# Side-chain swaps in a minibinder against an EFG domain

A phenylalanine stands in a loop just past a short helix, a large greasy ring in a stretch of the target that also offers leucine and methionine. The target is an elongation factor EFG domain-containing protein from Candidatus Acetothermia bacterium, possibly just one domain of it, and the binder has 87 residues. Every structure and binding effect here is computed, not measured.

Target: MGFREACRQAGMQLLEPLMSVEVTAPEEYTGPITGSLCGKRGRIQGMDARGGSTVLQAFVPLAEMFGYASELRSLTSGRGAFTMHFEHYQAVPFALAEEIVARLREKP

Starting binder: SAYPAGGAANIIIVFNPSGDPEALRAIVREMAEALAKALGEEEIEMLESFARQLREKARRTSDPEERRLLELNIEGTEYLIRLLRAQ

A model of the two together, with the target as the first chain:
Amino acid sequence: MGFREACRQAGMQLLEPLMSVEVTAPEEYTGPITGSLCGKRGRIQGMDARGGSTVLQAFVPLAEMFGYASELRSLTSGRGAFTMHFEHYQAVPFALAEEIVARLREKP
Amino acid sequence: SAYPAGGAANIIIVFNPSGDPEALRAIVREMAEALAKALGEEEIEMLESFARQLREKARRTSDPEERRLLELNIEGTEYLIRLLRAQ
Repeated sequence: MGFREACRQAGMQLLEPLMSVEVTAPEEYTGPITGSLCGKRGRIQGMDARGGSTVLQAFVPLAEMFGYASELRSLTSGRGAFTMHFEHYQAVPFALAEEIVARLREKP
Repeated sequence: SAYPAGGAANIIIVFNPSGDPEALRAIVREMAEALAKALGEEEIEMLESFARQLREKARRTSDPEERRLLELNIEGTEYLIRLLRAQ
């Protein structure tokens, strides 16, 4: 019986918000931005090139977006910007869910 | 150890059919403690924008169970924002 099944039997279900993220930057930064979003459990939905700029669209868990404004500024020398909008909730990966419950159980 | 600093302290919604609001607040306090060193004004504004988007979706949603889930998440997110801004 897995951890997720035990949580379900106890009436607990851990979900996390998935965000629709759009990043705009000069084309030369496409590779670094794509790598960054993929490393954040992101799923690239598409990209479009417009006059020396690239617009990347991805679904990324909200948790991975903390600190992203600073990271993007560093990756793009201040030339990148992003927006994000709530898409839907999805299940938390098993390893992460187990870690969260373990920390809760350590409380006095 | 590639796990992001905010990963374990994520905005995670615990659905609890027994409906204990103190359990929600306890989880949110742990999240605030874990996030306090990692979050600045931009990230708190991002949470506020997220909460506004949740409220908008809750107003448009016809499914009572989905609306209830959204309303719990709004309450938890807004409590988190208050804790972070009180620092």

Each design makes one swap in the running best, which begins as the starting binder.

## Design 1: N73→Q

The binder's N73, in helix 3, has no assignable partners because the starting binder cannot be placed reliably on the target. The predicted binding call for N73→Q is about unchanged. The longer amide leaves the placement uncertain, and N73 stays.

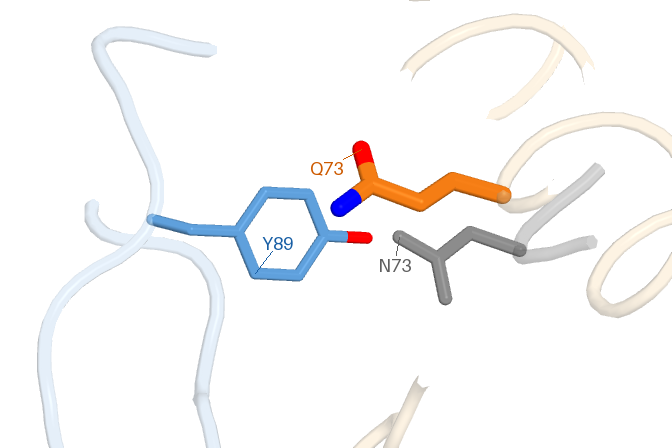
N73→Q near the target's Y89, with the old side chain gray, the new one orange and target residues blue. Throughout, dashed lines are the polar contacts of just the one model drawn; some don't hold up in repeat predictions, and the text doesn't count them.

## Design 2: F50→T

The binder's F50, in helix 2, likewise has no known partners. The F50→T variant loses predicted affinity. It still has no reliable placement, so I can only guess that the large hydrophobic ring is missed.

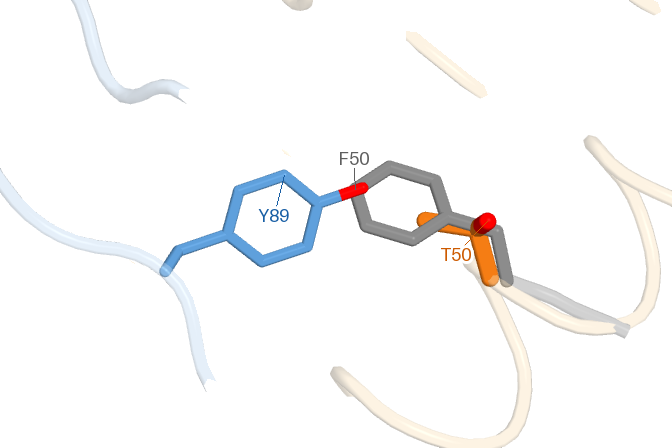
F50→T and the target's Y89, with the old binder laid onto the new pose.

## Design 3: N73→R

This swap puts a long, positive side chain in place of the binder's N73, whose contacts are unresolved. N73→R seems to hurt modelled binding. The docking remains too uncertain to say why.

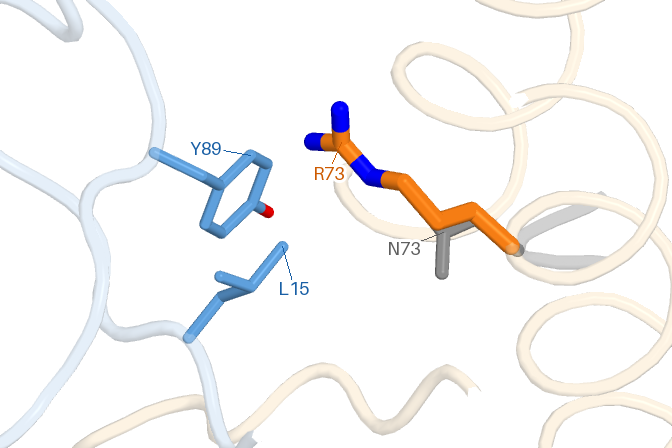
N73→R and the target's L15 and Y89, with the old binder overlaid on the new pose.

## Design 4: E30→N

The binder's E30 is an acidic helix 1 residue with no established contacts. Carrying E30→N, the binder is predicted to bind much like the running best. Removing the charge settles no binding mode, and E30 stays.

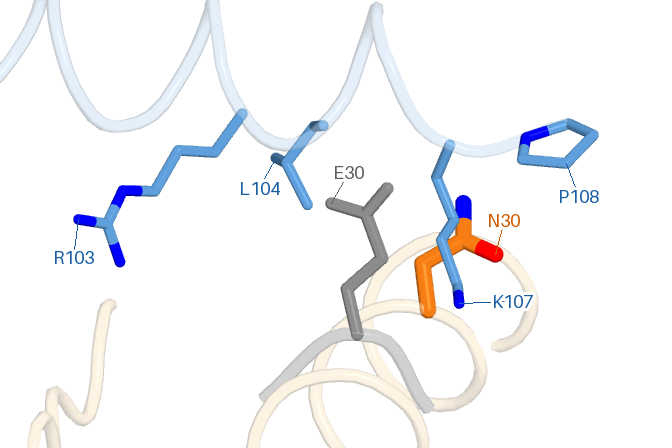
E30→N beside the target's R103, L104, K107 and P108.

## Design 5: F50→G

Glycine removes the whole side chain of the binder's F50, still without defined partners. The computed call for F50→G is weaker binding. No dependable pose emerges, though losing the ring and loosening helix 2 are both plausible costs.

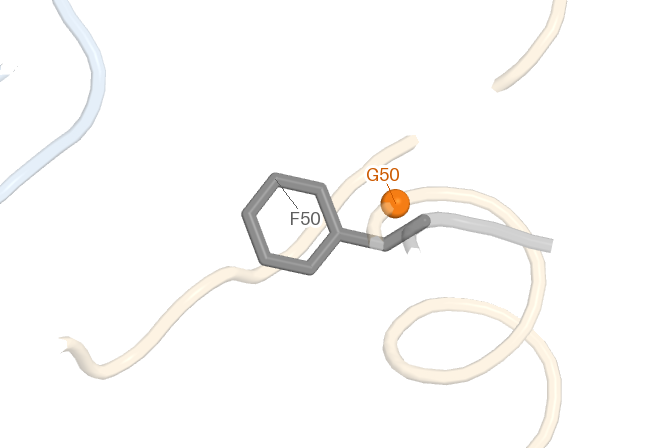
F50→G with the old binder laid onto the new pose and no target residue close enough to draw.

## Design 6: L47→M

The binder's L47 sits in helix 2, its contacts unknown. The L47→M variant roughly keeps its predicted affinity. Trading one hydrophobe for a more flexible one leaves the docking unresolved, and L47 stays.

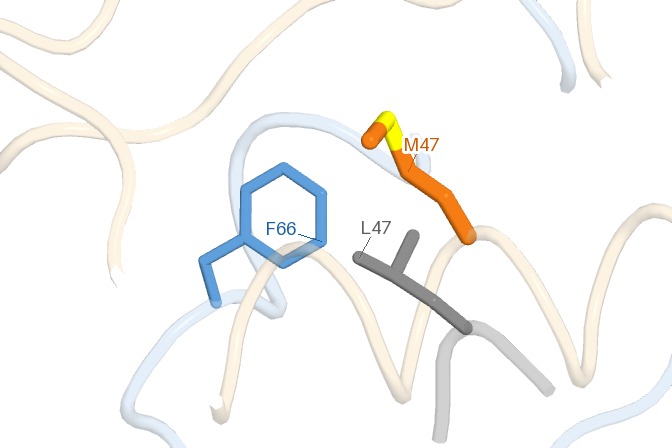
L47→M next to the target's F66.

## Design 7: I11→R

The binder's I11 lies in the N-terminal loop, also without assigned partners. I11→R seems about binding-neutral in the prediction and is not kept. The placement is still uncertain, so this says little about whether a docked interface would tolerate the charge.

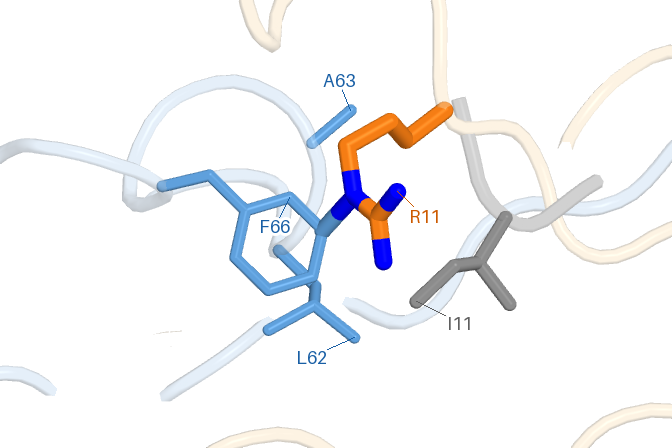
I11→R near the target's L62, A63 and F66.

## Design 8: N16→R

The binder's N16 lies further along that loop, with no contacts to go on. Carrying N16→R, the binder is predicted to bind far better, and this design becomes the running best.

There is now a pose to read, yet R16 only grazes the target's M12 and Q13. That hardly explains so large a gain. The arginine may act indirectly, by favoring a loop shape that can dock.

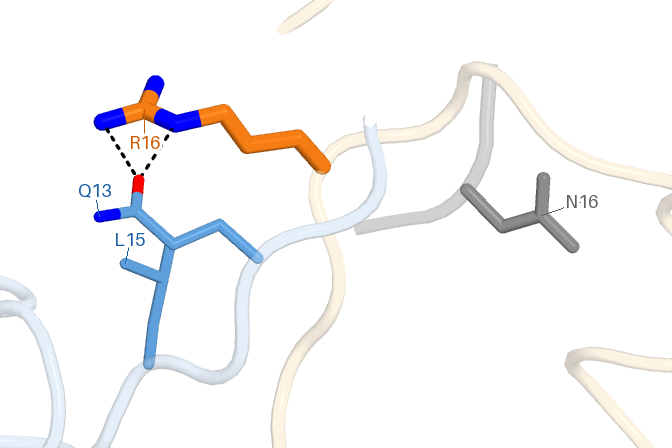
N16→R and the target's Q13 and L15, with the old binder overlaid on the new pose.

## Design 9: Q53→S

The binder's Q53, in helix 2, hydrogen-bonds to the backbone of the target's M84 and F86 and rests against H85. The predicted call for Q53→S is much weaker binding.

Serine touches H85 and F86 and keeps the F86 bond, but loses the one to M84. Elsewhere, the binder's V14 gains contact with the target's L15, while the binder's N73 loses its hydrogen bond to the target's Y89. Serine is probably too short to bridge this strand as glutamine does.

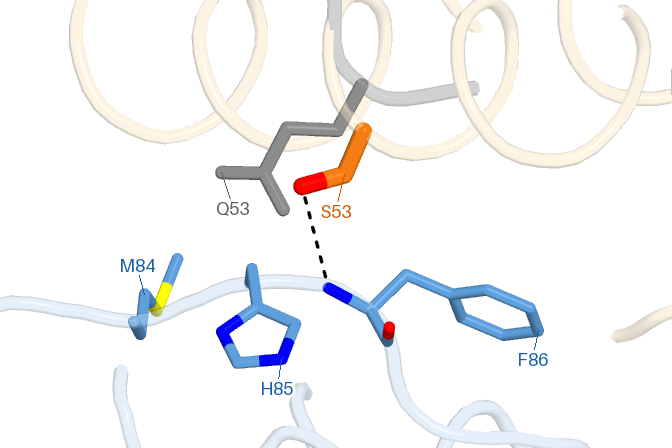
Q53→S against the target's M84, H85 and F86.

## Design 10: Q53→L

Leucine is closer in size to the binder's Q53, which bonds to the target's M84 and F86 backbone. The Q53→L variant loses a great deal of predicted affinity, and the model can no longer place it reliably. A leucine side chain cannot hydrogen-bond, so together with serine this suggests the position needs both reach and polarity.

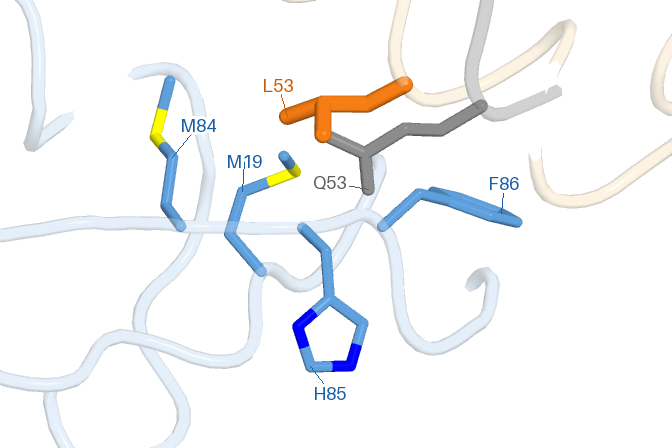
Q53→L beside the target's M19, M84, H85 and F86.

## Design 11: F15→L

The binder's loop residue F15 only brushes the target's M12 and Q13. F15→L seems to help modelled binding, and it joins R16 in the running best.

Leucine nestles against the target's M12 and L14, apparently fitting this hydrophobic spot better than a rigid ring does. The binder's N10 also gains contact with the target's I100, while the binder's Y3 leaves the target's L96.

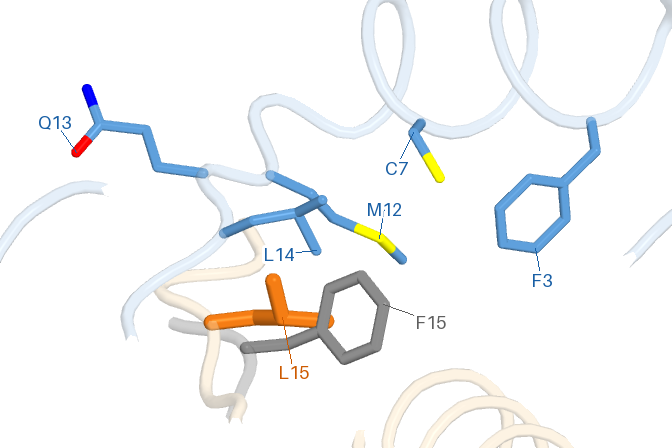
F15→L among the target's F3, C7, M12, Q13 and L14.

## Design 12: V14→Q

The binder's V14, in the same loop, forms a backbone-to-backbone hydrogen bond with the target's L15 and leans on Y89. Carrying V14→Q, the binder is predicted to bind far worse.

The pose shifts, and glutamine touches and pairs backbones with the target's Q13 instead. The binder's Y3 picks up the target's E99 and I100, but its N10 leaves I100 and its E43 loses a hydrogen bond to the target's G67 backbone. Valine favors an extended backbone, which may be what holds the loop in register.

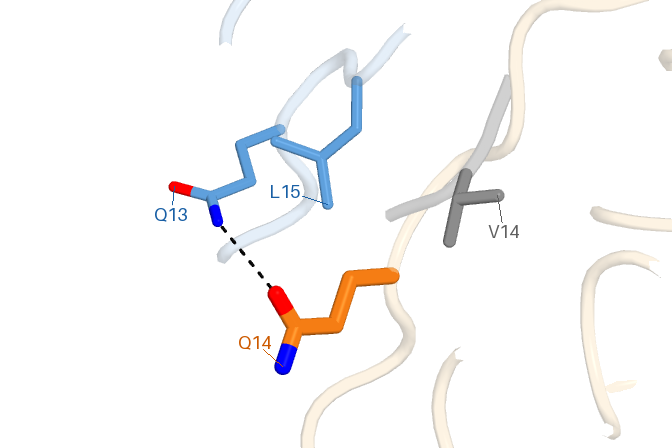
V14→Q and the target's Q13 and L15, with the old binder laid onto the new pose.

## Design 13: L69→Y

The binder's L69, in helix 3, lies against the target's Y89. The computed call for L69→Y is weaker binding. Tyrosine finds no lasting contact with the target, although the binder's L15 now touches the target's L15. The larger ring probably cannot sit where leucine does.

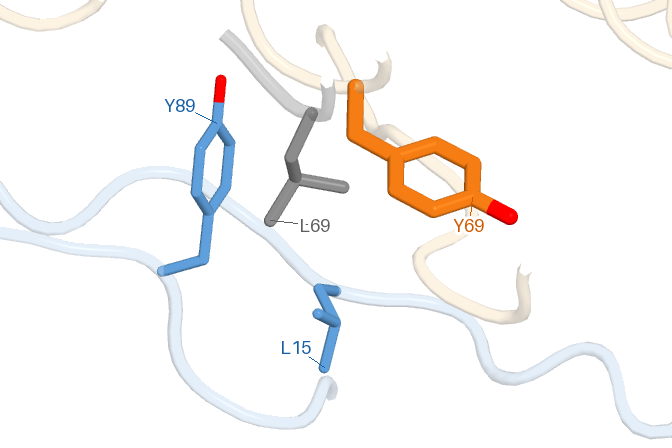
L69→Y near the target's L15 and Y89.

## Design 14: Q53→S

This swap returns on a binder that now has L15, where Q53 still bonds to the target's M84 and F86 backbone and touches H85. The Q53→S variant again loses much of its predicted affinity. Serine keeps the F86 bond and lies against H85 and F86, but misses M84. The repeat strengthens the inference that reach matters.

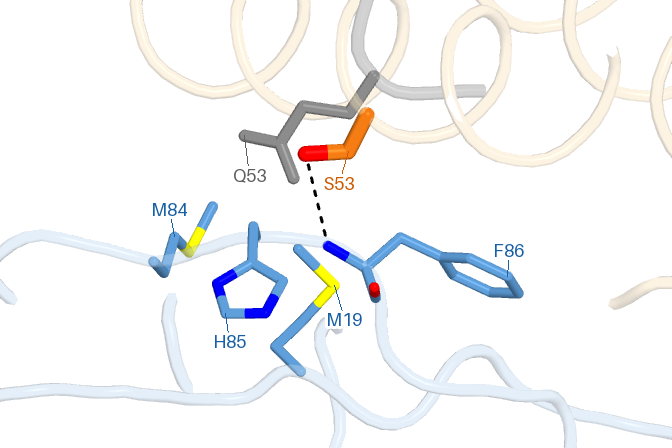
Q53→S alongside the target's M19, M84, H85 and F86.

## Design 15: I12→F

The binder's loop residue I12 sits against the target's L15, E16 and P17. I12→F seems roughly binding-neutral in the model, so I12 stays.

The ring keeps E16 and trades the other partners for the target's V92, L96 and I100. The binder's E30 gains contact with the target's K107, while its N10 leaves I100. One hydrophobic patch appears to substitute for another.

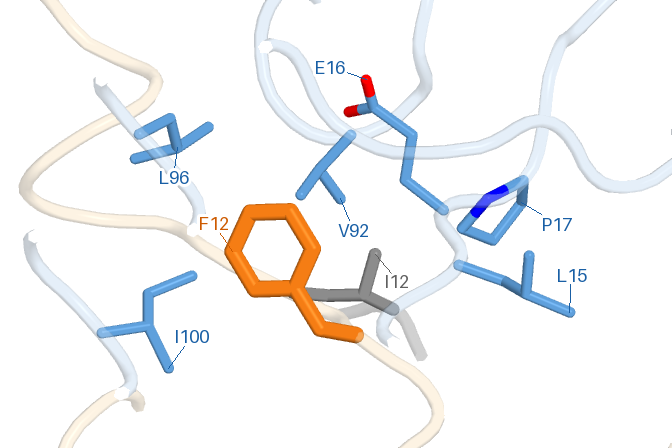
I12→F among the target's L15, E16, P17, V92, L96 and I100.

## Design 16: F50→M

In the docked running best, the binder's F50 is surrounded by the target's P17, M19, L62 and F86. Carrying F50→M, the binder is predicted to bind far worse, and its placement becomes unreliable.

Methionine is hydrophobic too, so greasiness alone seems insufficient. The patch probably needs a broad, rigid ring, which also fits the earlier predicted losses with threonine and glycine.

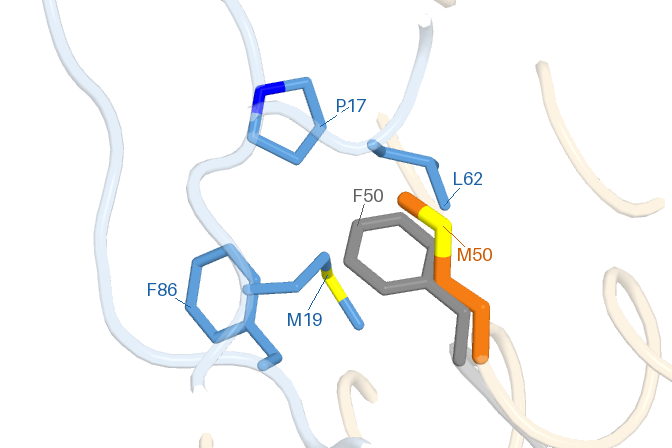
F50→M against the target's P17, M19, L62 and F86.

## Design 17: V14→Y

Tyrosine replaces the binder's V14, which pairs backbones with the target's L15 and touches Y89. The predicted call for V14→Y is weaker binding.

Tyrosine contacts both residues but loses the backbone bond, and the binder's I11 takes over from N10 at the target's I100. As with glutamine, a longer side chain seems to disturb the pairing that compact valine supports.

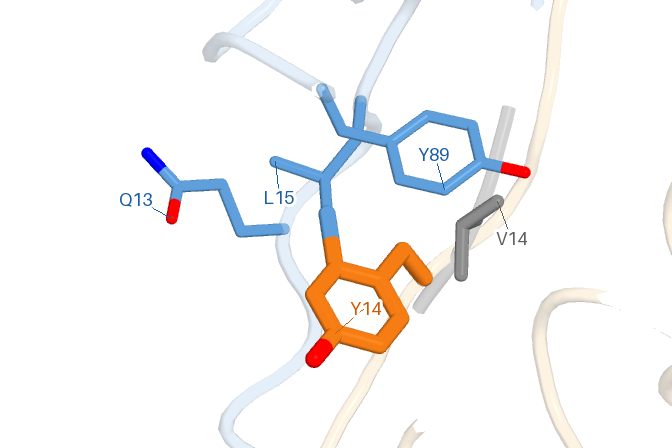
V14→Y beside the target's Q13, L15 and Y89.

## What this target wants from a binder

The best design overall is design 11, carrying N16→R and F15→L. It is predicted to bind far better than the starting binder, with a confidently modelled interface.

Final binder: SAYPAGGAANIIIVLRPSGDPEALRAIVREMAEALAKALGEEEIEMLESFARQLREKARRTSDPEERRLLELNIEGTEYLIRLLRAQ

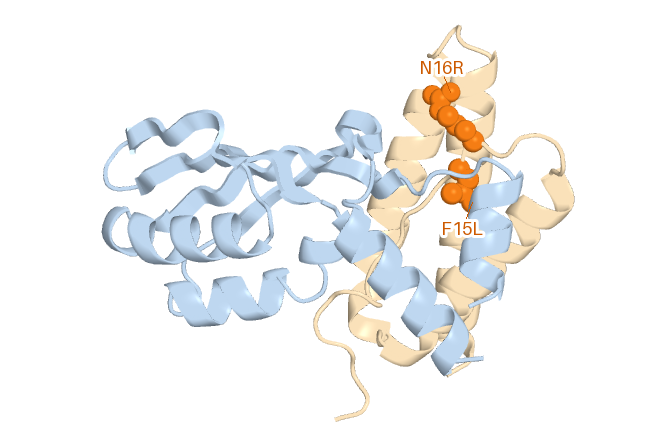
The final complex, with the target pale blue, the binder pale orange and the side chains that differ from the start as orange spheres.

On binder helix 2, the predictions favor phenylalanine at 50, against the target's P17, M19, L62 and F86. At 53 they favor a long polar side chain, glutamine, that reaches the target's M84 and F86 backbone.

In the binder's loop, they favor valine at 14 for pairing with the target's L15, leucine at 15 against the target's M12 and L14, and arginine at 16 for reasons the contacts leave open. Position 12 accepts isoleucine or phenylalanine.

The target's loop phenylalanine, F66, is covered by the binder's A9, I11, L39, E43, M46 and L47, while the target's Y89 meets the binder's V14, L69, L70 and N73. Of these, only 14 and 69 are tested in a docked binder, and both favor their original aliphatic residues.

The predictions argue against giving up the ring at binder position 50, shortening 53 or making it nonpolar, and adding bulk at 14 or 69.